# Fitting a minibinder to an MpsC domain

How does a small helical protein grip a surface that is both oily and charged? The site on this Na+-translocating membrane potential-generating system MpsC domain-containing protein, from Bacillota, is mostly strand, with nonpolar side chains, exposed backbone and acidic loops. Every structure and binding outcome here is a computer prediction, and none is an experimental measurement.

Target: MGDNLINAFSREKTKPKLSEQQRKKLQHEFKLHMEQYFKQKLGKGVDYTKVTICEDMLVIRGEGFLTEPEKFIAQTPSGRRTIRAARSHVALQHFQDNIRYFEEKLGAKVIHNIGGMEPDKDFWMNTLIFDRSFT

Starting binder: SNEKFSKEEKERLLNAVIVQLAVLLEDDDILNLSPAEVLKILEKSGDKEVSDAFKALVAAVKDPDTPADKVEEAVHRAQQRAIEIFGRKN

Predicted complex (target, then binder):
Amino acid sequence: MGDNLINAFSREKTKPKLSEQQRKKLQHEFKLHMEQYFKQKLGKGVDYTKVTICEDMLVIRGEGFLTEPEKFIAQTPSGRRTIRAARSHVALQHFQDNIRYFEEKLGAKVIHNIGGMEPDKDFWMNTLIFDRSFT
Amino acid sequence: SNEKFSKEEKERLLNAVIVQLAVLLEDDDILNLSPAEVLKILEKSGDKEVSDAFKALVAAVKDPDTPADKVEEAVHRAQQRAIEIFGRKN
Repeated sequence: MGDNLINAFSREKTKPKLSEQQRKKLQHEFKLHMEQYFKQKLGKGVDYTKVTICEDMLVIRGEGFLTEPEKFIAQTPSGRRTIRAARSHVALQHFQDNIRYFEEKLGAKVIHNIGGMEPDKDFWMNTLIFDRSFT
Repeated sequence: SNEKFSKEEKERLLNAVIVQLAVLLEDDDILNLSPAEVLKILEKSGDKEVSDAFKALVAAVKDPDTPADKVEEAVHRAQQRAIEIFGRKN
């Protein structure tokens, strides 16, 4: 009964549909956030990051993530298997570290996390699916 | 548990792969296409493993009896093959 103003603020903050301008601003903000995250946590940033917010999804694609030692061992099938295994753990840690940031910024909960990477292309992509649409 | 996804959840996962393809191909027009129209585009790509993986995902989504883990495998395979073929530095 005394919480009407608080509920109104919470509802407005947590679940708005995004305007085109808000969507583009968030995509840029998330791009910078991810680039800073990789630089801080891995000591090497990525050459290119693109973030796409579409419907109920956040898609993060990255290029140029391999370190020089990783590029060296990626020249063999055995080395590529090792990189995929190691980088799958990096992807899990990245997800754990950033899920709440994305959930708070978007006002929604992640219900699926789909990732993939290819060392031969120096390419990585992760998709977070949320429990509501943003667009 | 790994029982079954709802129809809605399977459709979300299929749509996620379509969005991933739009991002990989840098072609937002893909977002307006049906799964059948997307499949035609993939068949033109000249890589049958991408189109076959997407076709298998569509089949897994349509089959009400497909277990959740098999739907997840189909999603992962479709994404992974798309990354292998279309994911490139430019």

The binder meets the target mainly through helices 1 and 5. All mutations are in the binder, and each mutant is compared with the parent sequence, the best design so far.

## F5L and A16D

What happens with leucine at 5 and aspartate at 16?

Prediction: This mutant is expected to be a much weaker binder, with no reliable placement. Phe5 rested on target His112, and Ala16 on target Met57 and Ile129. Burying a charge among those nonpolar groups is plausibly costly.

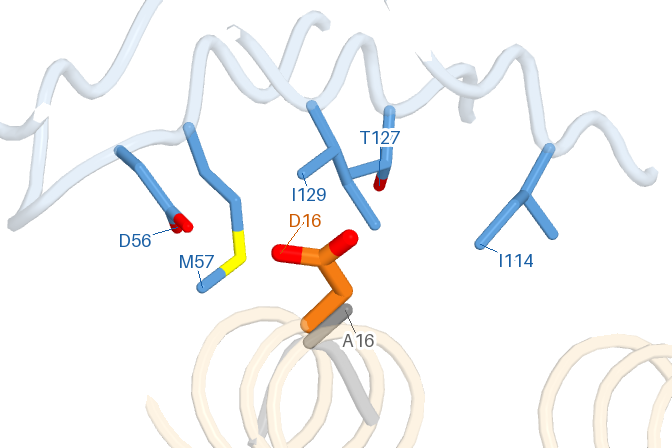
A16D laid onto the parent's pose near target Met57 and Ile129, with the old side chain gray, the new orange and target residues blue. Each close-up shows one of several predicted models, with close polar atoms joined by dashes; the description keeps to bonds found in a majority of the models.

## R12W and E84H

How do tryptophan and histidine fare in place of charged residues?

Prediction: We expect a weaker binder. Trp12 touches target Ile111 and Ile129 but forfeits arginine's salt bridge to Asp56. His84 removes a like charge near target Glu118, apparently without compensating.

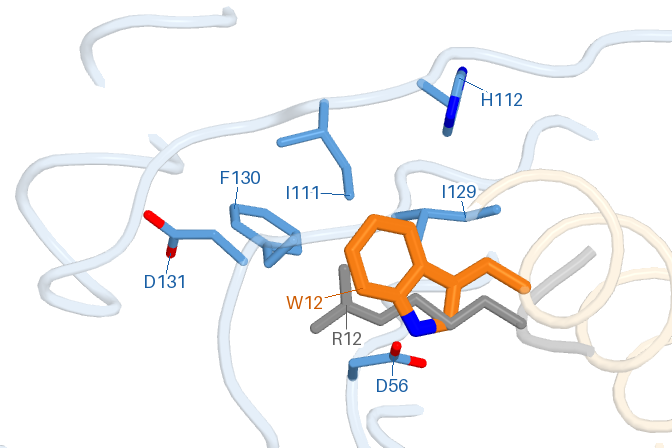
R12W beside target Asp56, Ile111 and Ile129.

## V23W and K89A

What follows from enlarging 23 and trimming 89?

Prediction: A much weaker binder is expected. Trp23 keeps target Thr52 and Val59 and takes over Cys54 from binder Val19, but the backbone hydrogen bond to target Arg61 disappears. Position 89 hardly engages either way, so crowding by the ring seems likelier to blame.

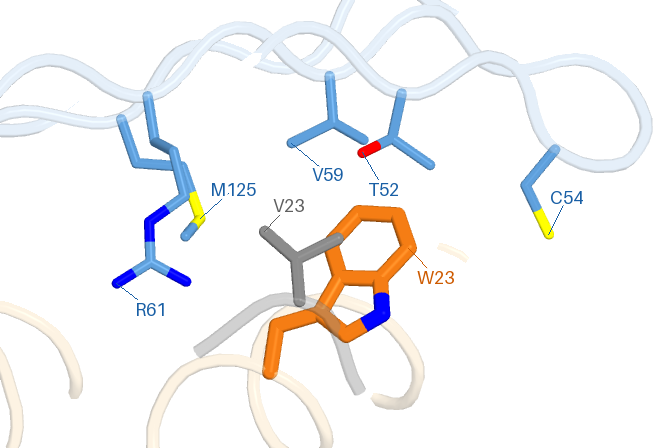
V23W near target Thr52, Cys54 and Val59.

## Q79L and K89S

What about leucine at 79 with serine at 89?

Prediction: Expected binding is about the same. Leu79 touches target Gly115, giving up glutamine's hydrogen bond to that backbone and its contacts with Ile114 and Met125. Ser89 remains peripheral.

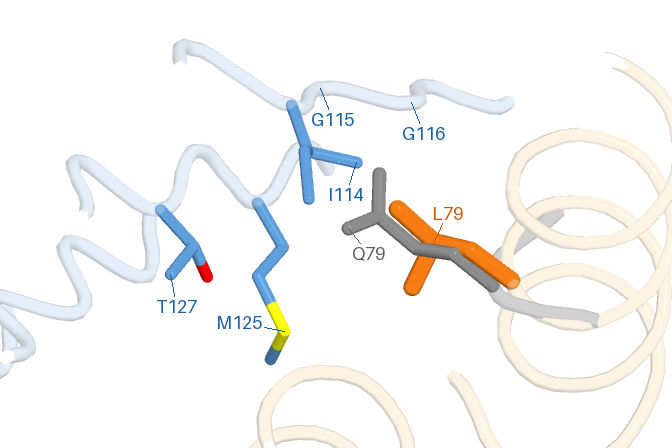
Q79L among target Ile114, Gly115 and Met125.

## Q79L

And the leucine alone?

Prediction: It should bind much as the parent does. Leu79 lies against target Ile114 and Gly115, while binder Val23 reaches target Met125. Nonpolar contact may offset the lost hydrogen bond.

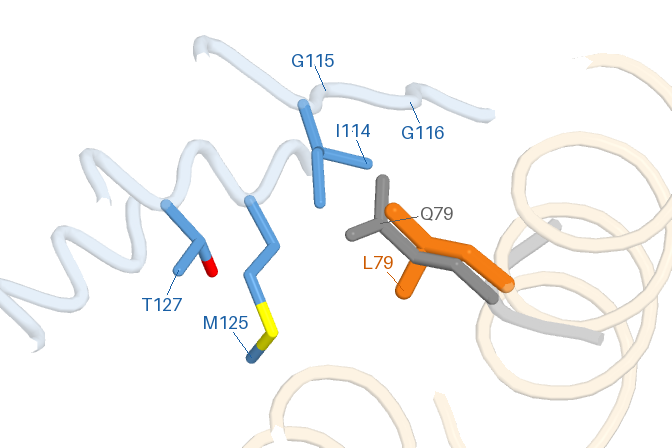
Q79L alone, beside target Ile114 and Gly115.

## R12Y and H76I

How does tyrosine at 12 do with isoleucine at 76?

Prediction: The model points to a far weaker binder and finds no dependable pose. His76 only grazed target Gly115, whereas Arg12 paired with target Asp56, making the lost charge a reasonable suspect.

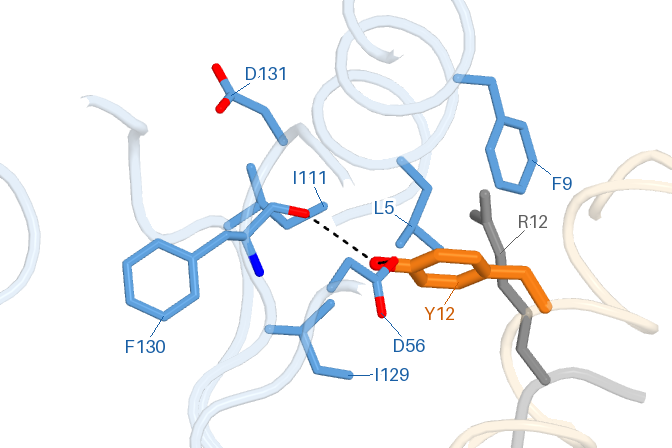
R12Y near target Asp56 and Ile111.

## Q20L and Q80K

What if these glutamines become leucine and lysine?

Prediction: This is expected to be a much weaker binder, its position uncertain. Gln20 hydrogen-bonded to target Thr127, and Gln80 to the backbone of target Met117. Leucine has no polar group and lysine's cannot accept hydrogen bonds, so either mutation could matter.

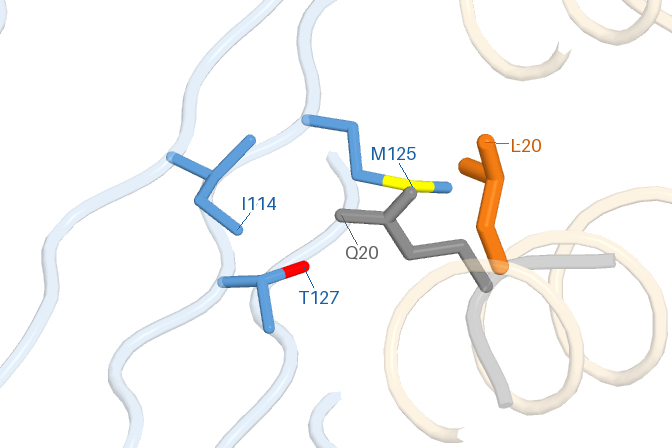
Q20L near target Met125 and Thr127.

## R12H and L24F

What do rings at 12 and 24 bring?

Prediction: They are expected to give a far weaker binder, with no convincing placement. Histidine is shorter than arginine and mostly neutral, a poor partner for target Asp56. Phenylalanine may also crowd target Phe123 and Met125, where Leu24 sat.

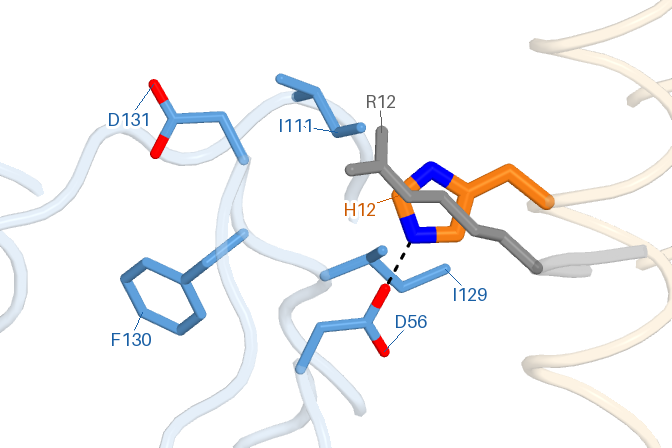
R12H near target Asp56 and Ile111.

## N15S and I83L

Do these modest substitutions register?

Prediction: Yes, the mutant is expected to be a weaker binder. Ser15 loses asparagine's hydrogen bond to target Glu55. Leu83 keeps target Gly116, Phe123 and Met125 and adds Met117, but binder Gln79 loses its hydrogen bond to target Gly115. Either loss may contribute.

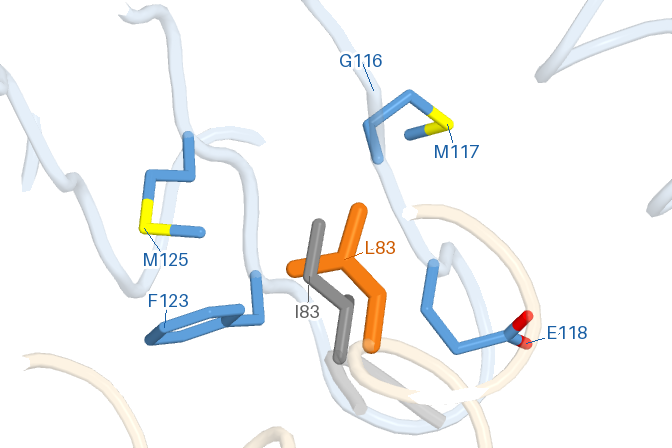
I83L among target Gly116, Met117, Phe123 and Met125.

## I83S and G87S

What comes of serines at 83 and 87?

Prediction: The expected result is a much weaker binder, in a shifted pose. Of isoleucine's target contacts, Ser83 keeps only Phe123, probably leaving a nonpolar patch uncovered. Ser87 lacks glycine's backbone hydrogen bond to target Lys121.

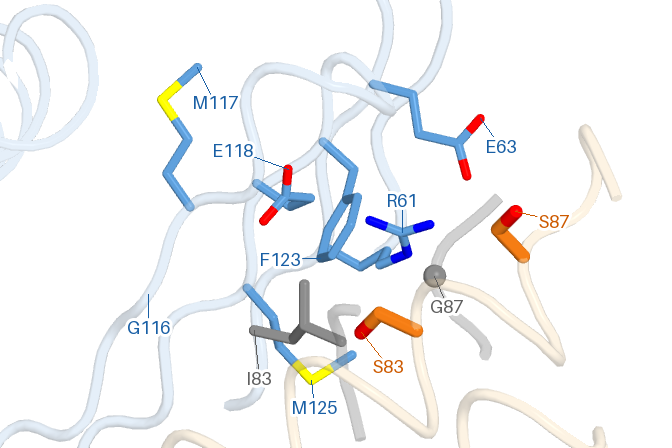
I83S and G87S near target Gly116, Phe123 and Met125.

## G87S and K89S

And serines at 87 and 89?

Prediction: Little change in binding is expected. Ser87 trades the bond to target Lys121 for contact with Phe123, and Ser89 has no lasting partner. This suggests I83S drove the previous outcome.

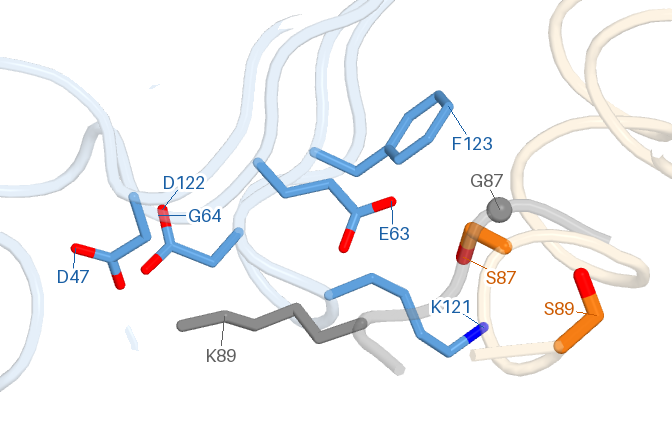
G87S and K89S near target Lys121 and Phe123.

## L13Y and L24A

What if one leucine grows while another shrinks?

Prediction: We expect a far weaker binder. Tyr13 keeps target His112, adding a hydrogen bond to it and contact with Ile114. Ala24, however, no longer reaches target Phe123 or Met125, which may outweigh those gains.

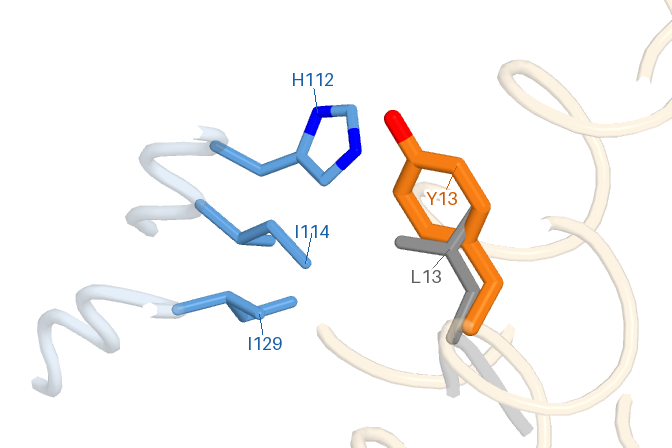
L13Y beside target His112 and Ile114.

## V23I

What does an extra carbon at 23 do?

Prediction: This mutant is expected to be a stronger binder. Ile23 keeps target Thr52 and Val59, though the backbone bond to Arg61 is absent. No new partner explains the gain, but isoleucine may fill the space more snugly. V23I joins the parent sequence.

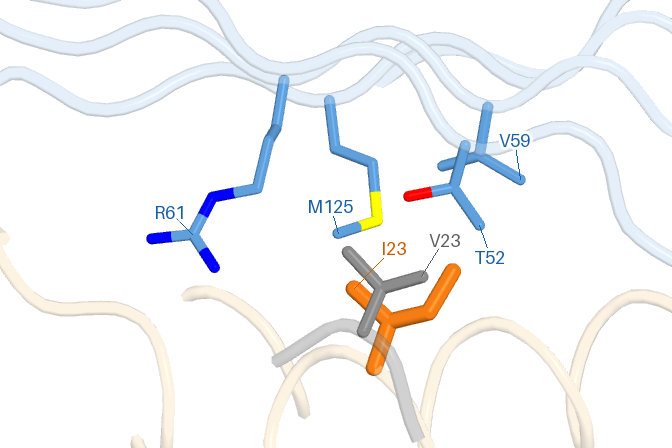
V23I beside target Thr52 and Val59.

## N15R and K89R

How do arginines fare at 15 and 89?

Prediction: A stronger binder is expected. Arg15 replaces a hydrogen bond to target Glu55 with a salt bridge, Arg89 leans on target Lys121, and Ile23 regains the bond to target Arg61. The charge pairing is a plausible cause, though never isolated. Both mutations carry forward.

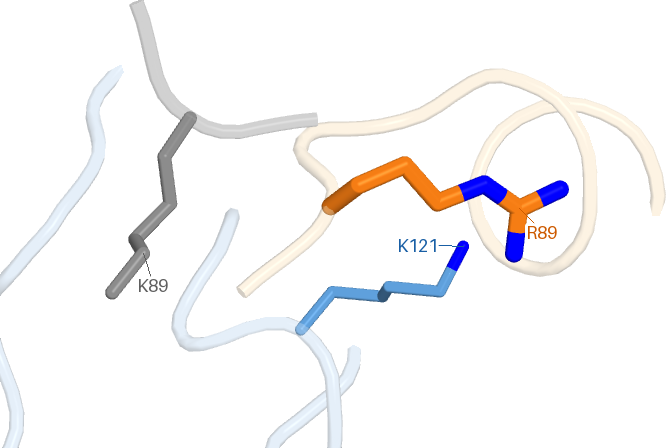
K89R beside target Lys121, with the old binder laid onto the new pose.

## A16L and Q20M

What do leucine at 16 and methionine at 20 offer?

Prediction: The pair is expected to make a much weaker binder. Leu16 adds target Ile114 and Thr127 to alanine's contacts, but Met20 loses the hydrogen bond to Thr127. Binder Arg12, Gln79 and Ile83 also shed contacts, perhaps because leucine wedges the surfaces apart.

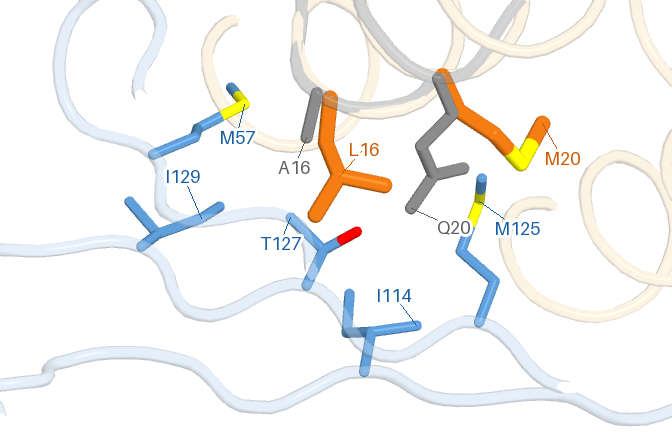
A16L and Q20M near target Met57, Met125, Thr127 and Ile129.

## E84Y and G87S

What about tyrosine at 84 with serine at 87?

Prediction: Expected binding stays roughly level. Tyr84 removes the like charge beside target Glu118 and rests against it and Lys121, while Ser87 meets target Phe123. Lost contacts from binder Ile23 and Arg89 may cancel any benefit.

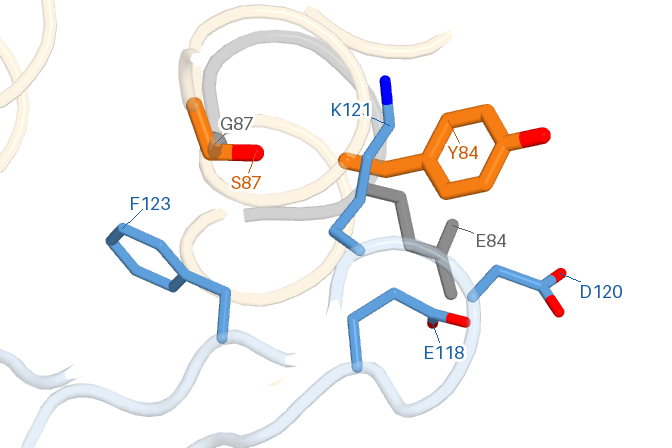
E84Y and G87S near target Glu118, Lys121 and Phe123.

## H76N and A82L

Can mutations outside the main contacts matter?

Prediction: This mutant is expected to be a stronger binder. Asn76 skims target Ile114 instead of Gly115, and position 82 still has no steady partner. Binder Gln79 regains target Met125 as Arg89 leaves Lys121, but the contacts do not clearly explain the gain. Both mutations enter the parent sequence.

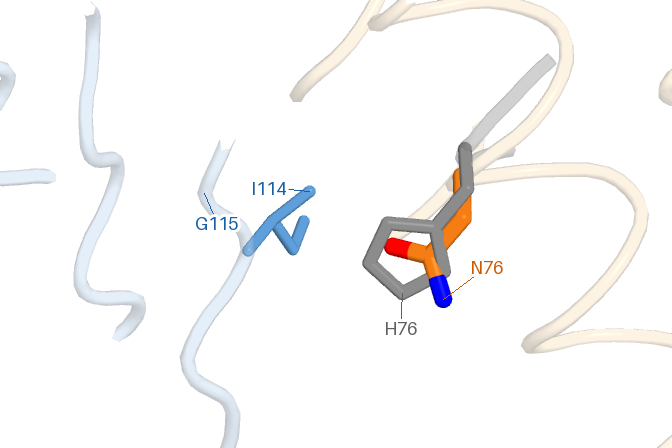
H76N near target Ile114 and Gly115.

## R15K and Q20L

How does lysine at 15 do with leucine at 20?

Prediction: We expect a much weaker binder. Lys15 preserves the salt bridge to target Glu55 and contact with Met57. Leu20 keeps target Met125 but cannot hydrogen-bond to Thr127, the likelier cause, since every mutant replacing Gln20 fares badly.

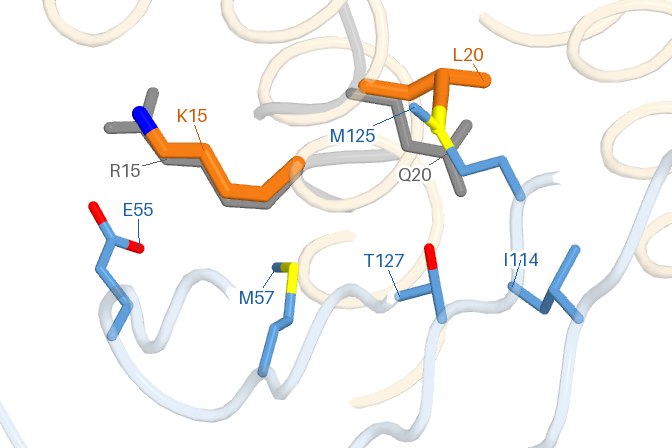
R15K and Q20L near target Glu55, Met57, Met125 and Thr127.

## What this target wants

The best design combines N15R, V23I, H76N, A82L and K89R. It is expected to be a much stronger binder than the start, with a confidently modelled interface.

Final binder: SNEKFSKEEKERLLRAVIVQLAILLEDDDILNLSPAEVLKILEKSGDKEVSDAFKALVAAVKDPDTPADKVEEAVNRAQQRLIEIFGRRN

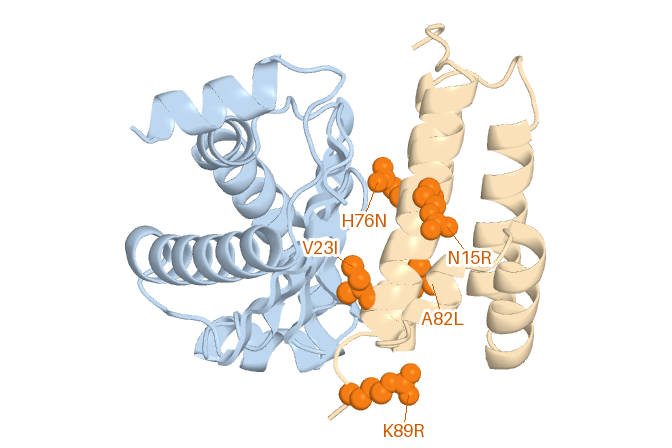
The final complex, with the target pale blue, the binder pale orange and side chains differing from the start as orange spheres.

The predictions favor a closely fitted nonpolar center: small Ala16 against target Met57 and Ile129, Ile23 against target Thr52 and Val59, and Leu24 and Ile83 against target Phe123 and Met125. They also favor Gln20 bonding to target Thr127, and positive side chains at 12 and 15 facing target Asp56 and Glu55. Binder Arg88, never mutated, pairs with target Glu63. Positions 79, 84, 87 and 89 appear more forgiving.

The predictions argue against charge or bulk at 16, tryptophan at 23, shrinking 24 or 83, and replacing Arg12 or Gln20. Because these warnings come from paired mutations, each remains an inference.